The surface this binder covers is a shallow, mixed patch where strands, a helix and loops of the target come together, with greasy side chains in the middle and acidic ones around them. The target is a YgiT-type zinc finger protein from a Candidatus Woesearchaeota archaeon, and the sequence shown may be one domain of it. The binder is a 72-residue minibinder made of three helices. Every structure and every binding outcome described here was computed; nothing was measured in a laboratory.

Target sequence: MIKCYECGKGNLLKKQAEYRQYDILIGKFPAEVCSKCGEVFFSSESVDKIEEKLKKKNLWGLGSQTTIGTSGNSLDIKLGKKLVEFFDLQKGQRVIIEPKSSNRFEVEIVK
Starting binder sequence: MIKEIKKFIKELKELAPKHEKLNYYLVAAKKYLRKFHILKRQGASSKKFKSLRNKFEKDKKRWKKEVDKVKN

Modelled complex:
Amino acid sequence: MIKCYECGKGNLLKKQAEYRQYDILIGKFPAEVCSKCGEVFFSSESVDKIEEKLKKKNLWGLGSQTTIGTSGNSLDIKLGKKLVEFFDLQKGQRVIIEPKSSNRFEVEIVK
Amino acid sequence: MIKEIKKFIKELKELAPKHEKLNYYLVAAKKYLRKFHILKRQGASSKKFKSLRNKFEKDKKRWKKEVDKVKN
Repeated sequence: MIKCYECGKGNLLKKQAEYRQYDILIGKFPAEVCSKCGEVFFSSESVDKIEEKLKKKNLWGLGSQTTIGTSGNSLDIKLGKKLVEFFDLQKGQRVIIEPKSSNRFEVEIVK
Repeated sequence: MIKEIKKFIKELKELAPKHEKLNYYLVAAKKYLRKFHILKRQGASSKKFKSLRNKFEKDKKRWKKEVDKVKN
């Protein structure tokens, strides 16, 4: 039996494993899963298919960097086209902004 | 090399929950960990190890730029 590449203790079991990104099921692909630590190792072919599907679904490169700007008397953050499309954002949509730490806040989109 | 890949995987695991674009890098780094173990088990030539190392280092360099952006 092949031992886990990460923990070295469990046996690798061949099975189909789900890959999710942004809470979207991309697919199920052949993988080896550790019987003890649960680590998932997708085959090289599976990794290629995951990349292809992420690109096809326009999920590739959604994270971005931007800078704080201004709009009149307020500061703003410009949202990129990919984020607008992913969330189907519309002018006038309500959002809730919640501080999470000294350098993080979340934006929740409300109807 | 295996230790280096595991160190990078650990860094990605710590960051990916908050930065989901890193999830793919984590999957791809684990692919390299698997491939190095396969080559080791097969008794592969030093040429094959060097080729795989070069591919990993090229990918890691590119991915590390994105990782560094989210750390600051």

In the starting model, the binder's helix 2 did most of the work. Y24 sat among the target's V47, I50, E51, L54 and W60, and V27 lay beside it against Y19, F42 and V47. Around this greasy center were charged contacts: the binder's K13 and K30 formed salt bridges with the target's E39, and R34 formed one with E32. E20 used its side chain to hydrogen-bond to the backbone of Y22, while L33 and H37 covered Y5. This design was the first baseline.

The first variant was K6Y/E20F/V27W/R34M. In the baseline, K6 on helix 1 hydrogen-bonded to the backbone of the target's Y5 and E6; the other three, on helix 2, made the Y22, Y19/F42/V47 and E32 contacts just described. With these replacements, the binder's engagement with the target was predicted to be severely impaired, and the baseline stood. The model no longer placed the binder dependably, so there were no new contacts to read. One likely factor was the loss of polar and charged groups at three positions at once, though the four effects cannot be separated.

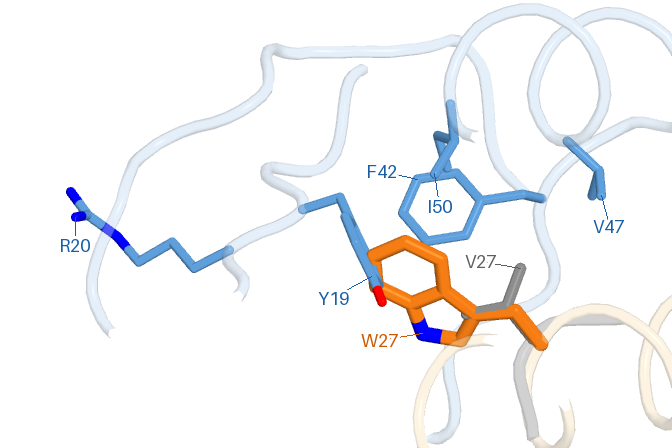
Close-up of V27W, with the variant laid onto the earlier design's pose: old side chain gray, new one orange, and the target's Y19, R20, F42, V47 and I50 blue. Each close-up shows one of several predicted models, with close polar atoms joined by dashes; the text goes by what most predictions agree on, which may be fewer bonds.

Next came N23Q/L33W, both on helix 2. N23 only grazed the target's Y19 and Q21, while L33 rested on Y5. The predicted verdict was strongly unfavorable, and the baseline was kept. The binder shifted in its modelled pose: W33 left Y5 for a light touch on E6, Q23 held nothing reliably, and K6, V27 and K31 each lost a contact. Tryptophan was probably too bulky for leucine's place, although N23Q changed at the same time.

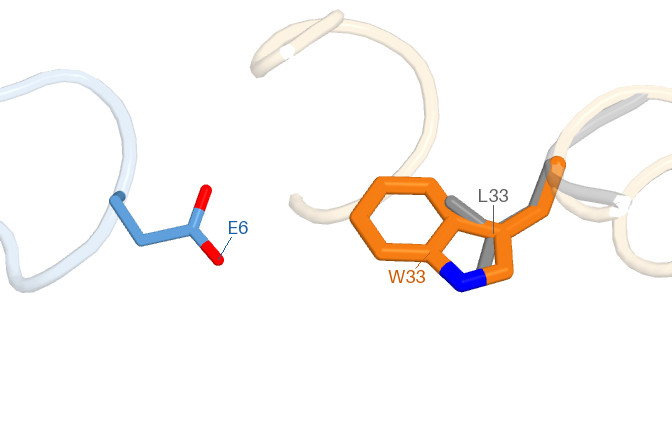
Close-up of L33W, with the old binder laid onto the new pose, showing the target's E6.

The next variant was K13S/E20R/K21I/V27A. K13, on helix 1, held the salt bridge with E39; on helix 2, E20 bonded to Y22's backbone, K21 lay against G63, and V27 filled the space by Y19, F42 and V47. Placed in the baseline, this set was predicted to shift binding sharply in the unfavorable direction, so it was dropped. Again no trustworthy pose emerged. K13S removed a charge that had paired with E39, and E20R reversed another, which may have contributed.

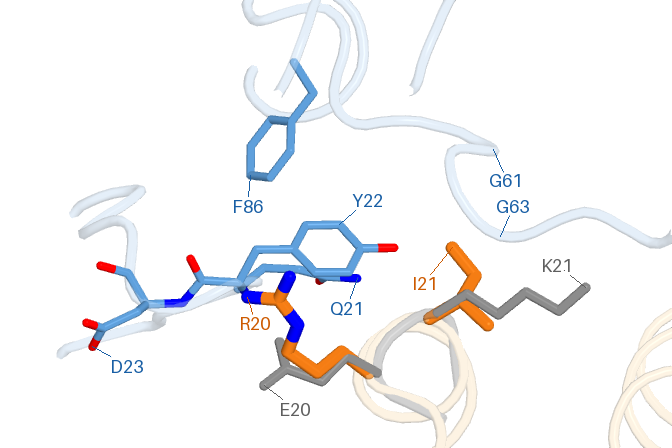
Close-up of E20R and K21I, with the variant laid onto the earlier design's pose, showing the target's Q21, Y22, D23, G61, G63 and F86.

K21F/Y24F followed. K21 touched G63, and Y24 filled the greasy center while also hydrogen-bonding to E51. Adding the pair was expected to make binding no different, and the baseline was left unchanged. F21 still met G63, and F24 kept all of Y24's neighbors, losing only the hydrogen bond to E51. The aromatic ring appeared to matter more here than the hydroxyl.

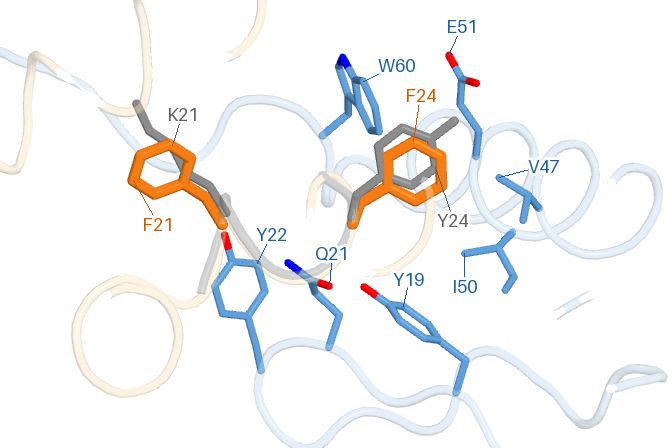
Close-up of Y24F and K21F, showing the target's Y19, Q21, Y22, V47, I50, E51 and W60.

The same two replacements returned with company in K21F/Y24F/V27I/H37Q. V27 touched Y19, F42 and V47, and H37, further along helix 2, touched Y5. This variant likely ranked far below the baseline as a binder, and it was not adopted. I27 lost V47, Q37 gained a hydrogen bond to Y5's backbone, and K6 and K30 lost backbone hydrogen bonds. Because K21F/Y24F alone had been predicted neutral, suspicion fell on V27I, H37Q or their combination; the contacts do not say which.

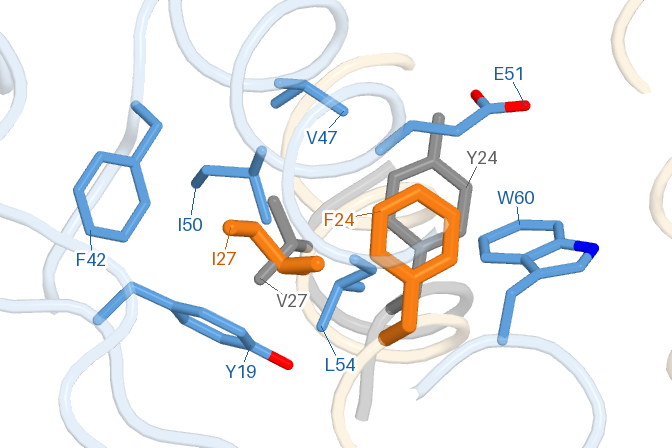
Close-up of Y24F and V27I, showing the target's Y19, F42, V47, I50, E51, L54 and W60.

Y24F came back once more in Y24F/K31M/H37Y/K69I. K31, on helix 2, lay on S44 and V47; H37 covered Y5; and K69, near the end of helix 3, touched Q65. Predicted binding affinity turned out higher, and this variant became the new baseline. All four new side chains kept their predecessors' neighbors, apart from Y24's hydrogen bond to E51. K13 added a salt bridge with E6, while K6 lost its hold on E6. The nonpolar M31 probably suited V47 better than lysine had, but the gain belongs to the set.

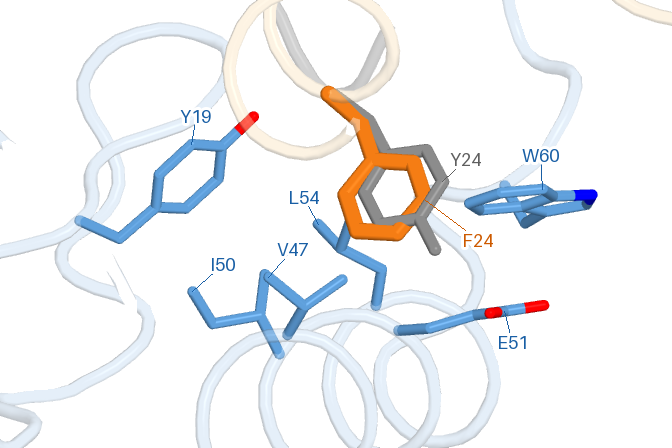
Close-up of Y24F, showing the target's Y19, V47, I50, E51, L54 and W60.

On this new baseline, N23W/L33F changed two helix 2 positions: N23, still grazing Y19 and Q21, and L33, resting on Y5. The binder's engagement with the target was predicted to be impaired, and the baseline held. W23 made no more of its neighbors than N23 had, and F33 stayed on Y5. Small contacts elsewhere disappeared, from K18 to R104, R34 to S43 and R41 to I2. The larger rings may have disturbed the fit, but the contacts do not prove it.

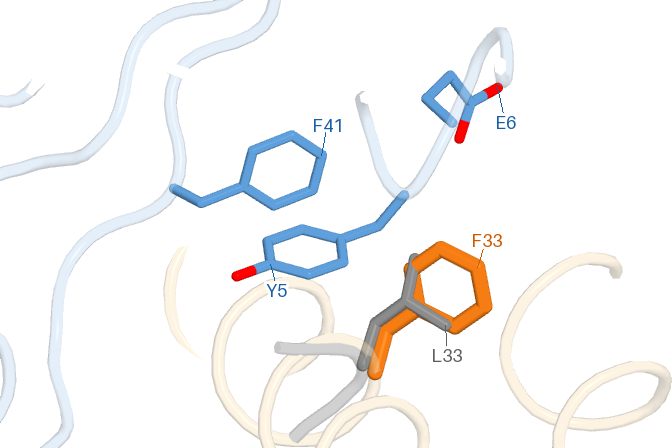
Close-up of L33F, showing the target's Y5, E6 and F41.

E20D/F24Y shortened one acidic side chain and restored the original tyrosine. E20 contacted Q21 and Y22, with its side chain bonded to Y22's backbone; F24 filled the greasy center. The predicted verdict was neutral, and the baseline stayed. D20 kept the bond to Y22's backbone and added one to Q21, while Y24 regained its bond to E51. Aspartate carries the same charge as glutamate, which probably explains why it was tolerated.

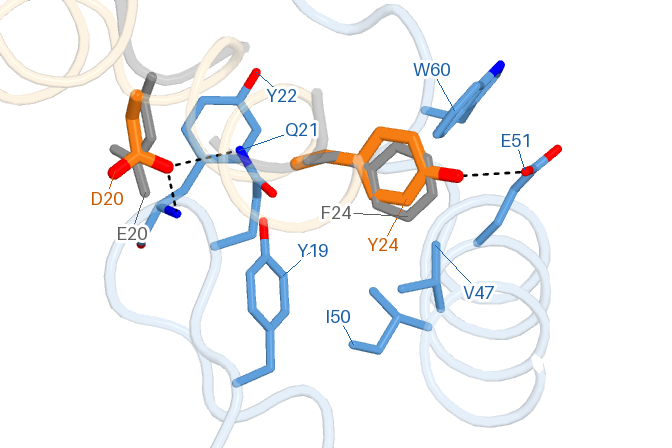
Close-up of F24Y and E20D, showing the target's Y19, Q21, Y22, V47, I50, E51 and W60.

The next variant was F24Y/A28I/L33M/R34M. A28 just reached V47, L33 rested on Y5, and R34 held its salt bridge with E32 while touching Y5 and S43. Placed in the baseline, the set was predicted to shift binding unfavorably, and it was set aside. I28 now pressed on V47, and M33 spread over Y5, E6 and F41, yet M34 could not pair with E32. Losing that charge pair may have outweighed the added nonpolar contact.

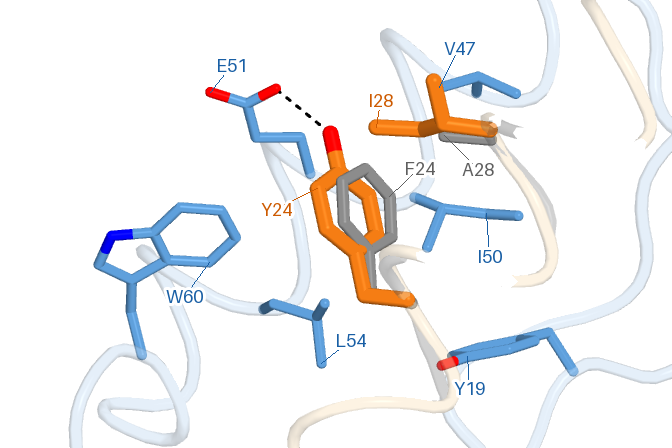
Close-up of F24Y and A28I, showing the target's Y19, V47, I50, E51, L54 and W60.

E20Q/M31E/L33F/Y37L then altered four helix 2 residues: E20 at Q21 and Y22, M31 on S44 and V47, and L33 and Y37, both on Y5. Adding them was expected to make binding weaker, and the baseline remained. Q20 kept its bond to Y22's backbone, E31 gained one to S44, and F33 and L37 stayed on Y5. With most local contacts intact, the drop is not well explained; R34's touch on S43 and R41's on I2 were lost.

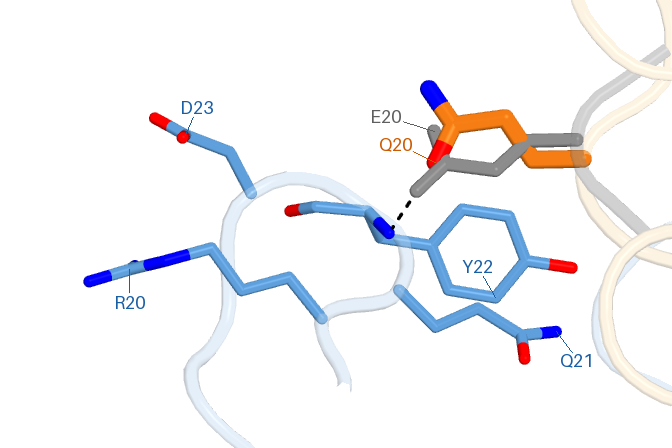
Close-up of E20Q, showing the target's R20, Q21, Y22 and D23.

In E20L/V27W/A28V/R34Q, the baseline residues were E20 on Q21 and Y22, V27 on Y19 and F42, A28 just reaching V47, and R34 paired with E32. The variant likely ranked below the baseline as a binder, so nothing was carried forward. W27 reached V40 as well, but L20 lost the side-chain bond to Y22's backbone, and Q34 kept only a hydrogen bond to E32. Replacing charged groups with uncharged ones at positions 20 and 34 was a plausible cost.

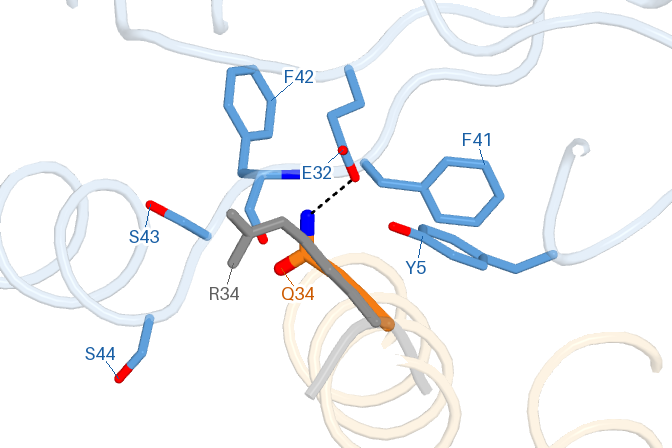
Close-up of R34Q, showing the target's Y5, E32, F41, F42, S43 and S44.

K7A/V27T/K55V/R62E was next. V27 touched Y19 and F42; K7 on helix 1, and K55 and R62 on helix 3, had no lasting contact with the target. Predicted binding affinity turned out unchanged, and the baseline was retained. T27 kept both neighbors, and the other three positions still made no lasting contact. Threonine is close to valine in size, which likely let it fit the same space.

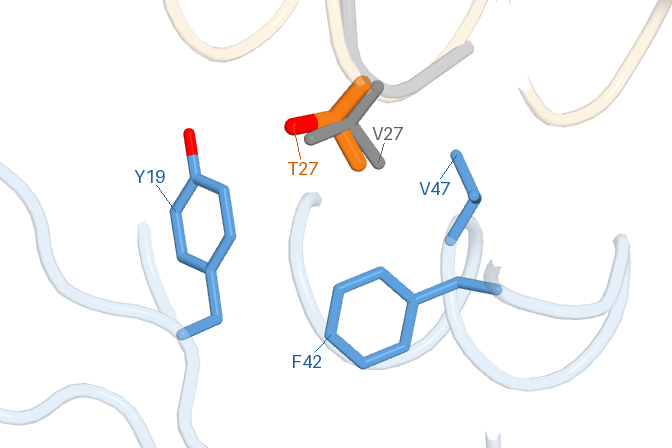
Close-up of V27T, showing the target's Y19, F42 and V47.

K18D/E20L/K30V/M31F touched both helices 1 and 2. K18 lay on R104, E20 held Y22's backbone, K30 formed a salt bridge with E39 and a hydrogen bond to V40's backbone, and M31 covered S44 and V47. With this set, engagement with the target was predicted to be severely impaired, and the baseline survived. The binder could not be placed reliably. K30V removed a positive charge that had faced the acidic E39, one likely contributor among four.

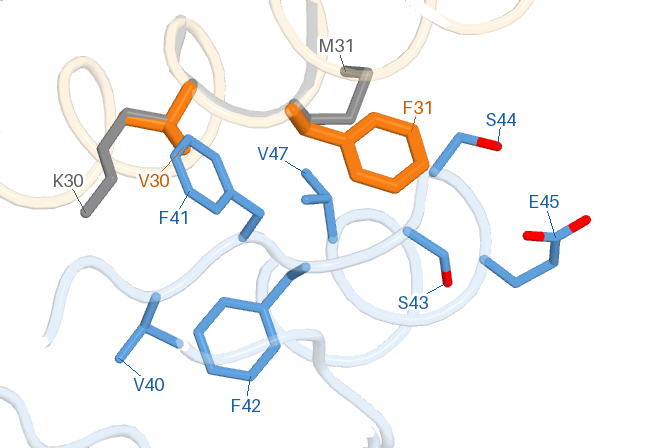
Close-up of M31F and K30V, with the variant laid onto the earlier design's pose, showing the target's V40, F41, F42, S43, S44, E45 and V47.

K21F/N23L followed. K21 touched G63 and bonded to its backbone, while N23 still grazed Y19 and Q21. The predicted verdict was favorable, and this variant became the baseline. F21 stayed on G63 without the hydrogen bond, L23 settled firmly against Y19 and Q21, and Y25 picked up W60, at the cost of K18's contact with R104. A nonpolar side chain probably suited position 23 better than asparagine, though the two replacements were never separated.

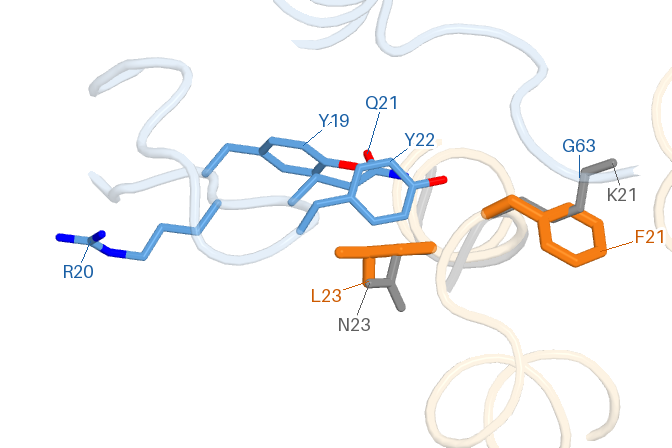
Close-up of K21F and N23L, showing the target's Y19, R20, Q21, Y22 and G63.

K3E/V27T tested threonine at position 27 again, now on the new baseline. K3, on helix 1, had no lasting contact; V27 touched Y19 and F42. Placed in the baseline, the pair was predicted to leave binding where it was, and neither replacement was kept. T27 held the same two neighbors, E3 stayed clear of the target, and I69 gained Q65. The similar size of valine and threonine again offers a simple explanation.

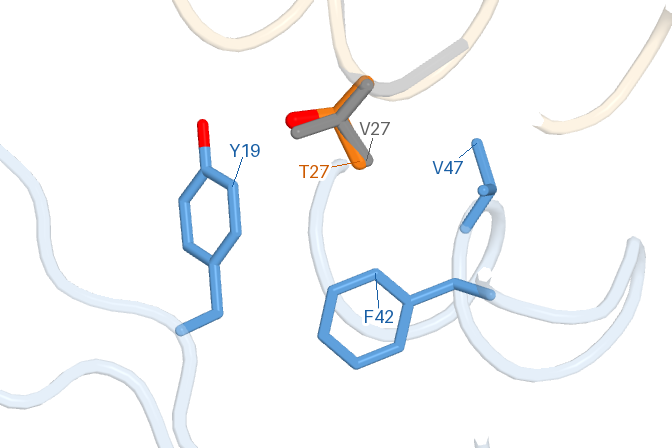
Close-up of V27T, showing the target's Y19, F42 and V47.

In K13R/H19M/F21M/R34S, the baseline K13 paired with E6 and E39, H19 in the loop before helix 2 brushed R104, F21 sat on G63, and R34 paired with E32 while touching Y5, F41 and S43. Adding these replacements was expected to make binding weaker, and the baseline stood. R13 kept both salt bridges, M19 moved onto G63 and M21 onto W60, but S34 kept only Y5, and L23 lost both its neighbors. The missing charge at position 34 was a likely part of the cost.

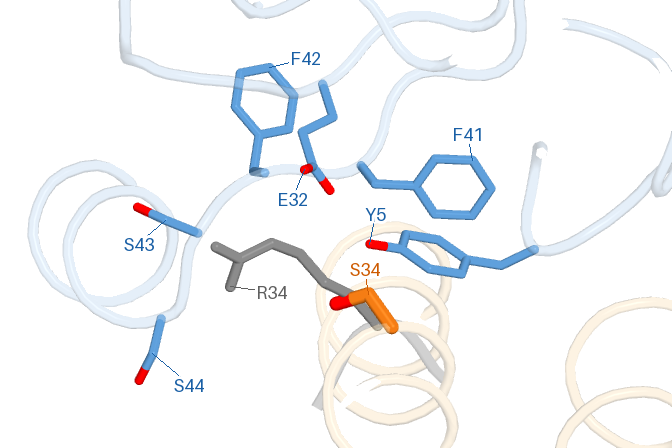
Close-up of R34S, showing the target's Y5, E32, F41, F42, S43 and S44.

K6E/F21M came next. K6 now had only a faint contact with Y5, and F21 lay on G63. The variant likely ranked alongside the baseline as a binder, which therefore did not change. E6 made no lasting contact, while M21 stayed on G63. Both phenylalanine and methionine are nonpolar, which may be why they were interchangeable here.

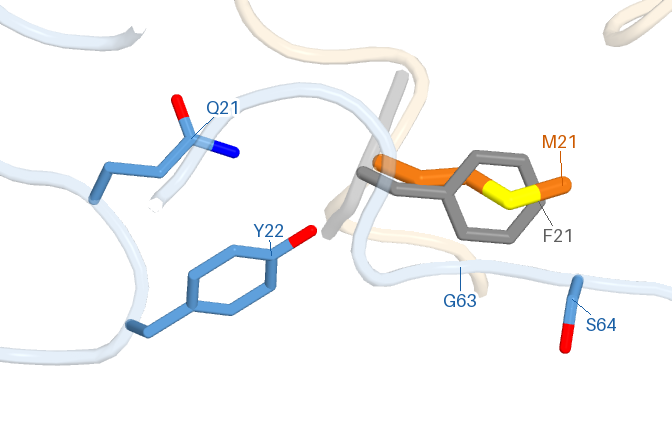
Close-up of F21M, showing the target's Q21, Y22, G63 and S64.

L23S/K30Y/R34Y/I69Q replaced L23 on Y19 and Q21, K30 paired with E39, R34 paired with E32, and I69 on S64. Predicted binding affinity turned out much lower, and the baseline was kept. Y30 and Y34 touched several target residues, and Y34 even hydrogen-bonded to E32, but both salt bridges were gone, as was K13's with E39. S23 barely held its neighbors. Tyrosine's ring probably could not replace the lost positive charges beside these acids.

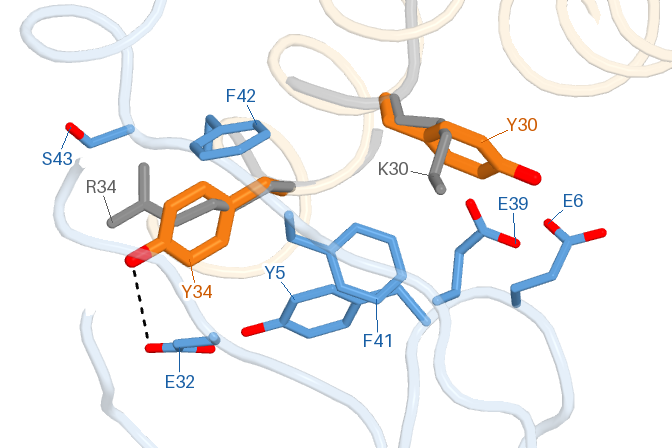
Close-up of R34Y and K30Y, showing the target's Y5, E6, E32, E39, F41, F42 and S43.

E20I/V27L/Y37I/I69V exchanged E20 at Q21 and Y22, V27 on Y19 and F42, Y37 on Y5, and I69 on S64. With these replacements, the binder's engagement with the target was predicted to be impaired, and the baseline remained. L27 reached further, to V47 and I50, and I37 stayed on Y5, but I20 lost both of position 20's hydrogen bonds. Giving up a charged, hydrogen-bonding side chain for a greasy one was the likeliest cost.

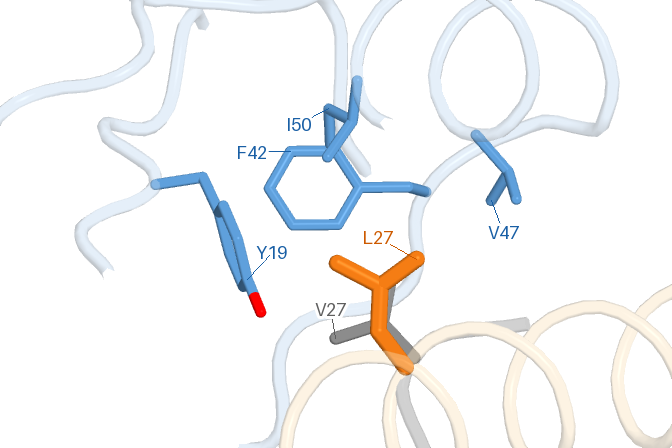
Close-up of V27L, showing the target's Y19, F42, V47 and I50.

The overall best design was therefore the baseline set by K21F/N23L, which also carried Y24F/K31M/H37Y/K69I. It was predicted to bind better than the starting design.

Final binder sequence: MIKEIKKFIKELKELAPKHEFLLFYLVAAKMYLRKFYILKRQGASSKKFKSLRNKFEKDKKRWKKEVDIVKN

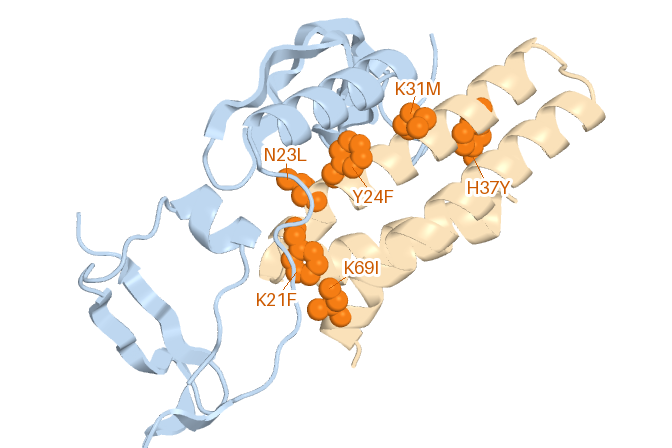
The whole final complex, with the target pale blue, the binder pale orange, and the side chains that differ from the start as orange spheres.

Taken together, the predictions favored a binder whose helix 2 offers a greasy center with charges around it. Position 24 wanted an aromatic ring among V47, I50, L54 and W60; phenylalanine and tyrosine served about equally. Position 27 accepted valine or threonine, while every variant with alanine, isoleucine, leucine or tryptophan there fell, always alongside other replacements. Leucine at 23, methionine at 31 and a nonpolar residue at 21 fit the best design, though none was tested alone.

Around that center, the predictions favored keeping positive charges opposite the target's acids: K30 and K13 facing E39, and R34 facing E32. Every variant that removed the charge at 30 or 34 was predicted to do worse. Position 20 favored a short acidic side chain for Y22's backbone, since aspartate was tolerated and all other replacements came in weaker variants. L33 was best left as leucine over Y5, with tyrosine at 37 beside it; these two lessons are less certain, because other residues always changed too.

What the predictions warned against was trading these charges for greasy or aromatic bulk, even when the new side chain touched more of the target. Positions without lasting contact, such as 3, 7, 55 and 62, appeared free to vary.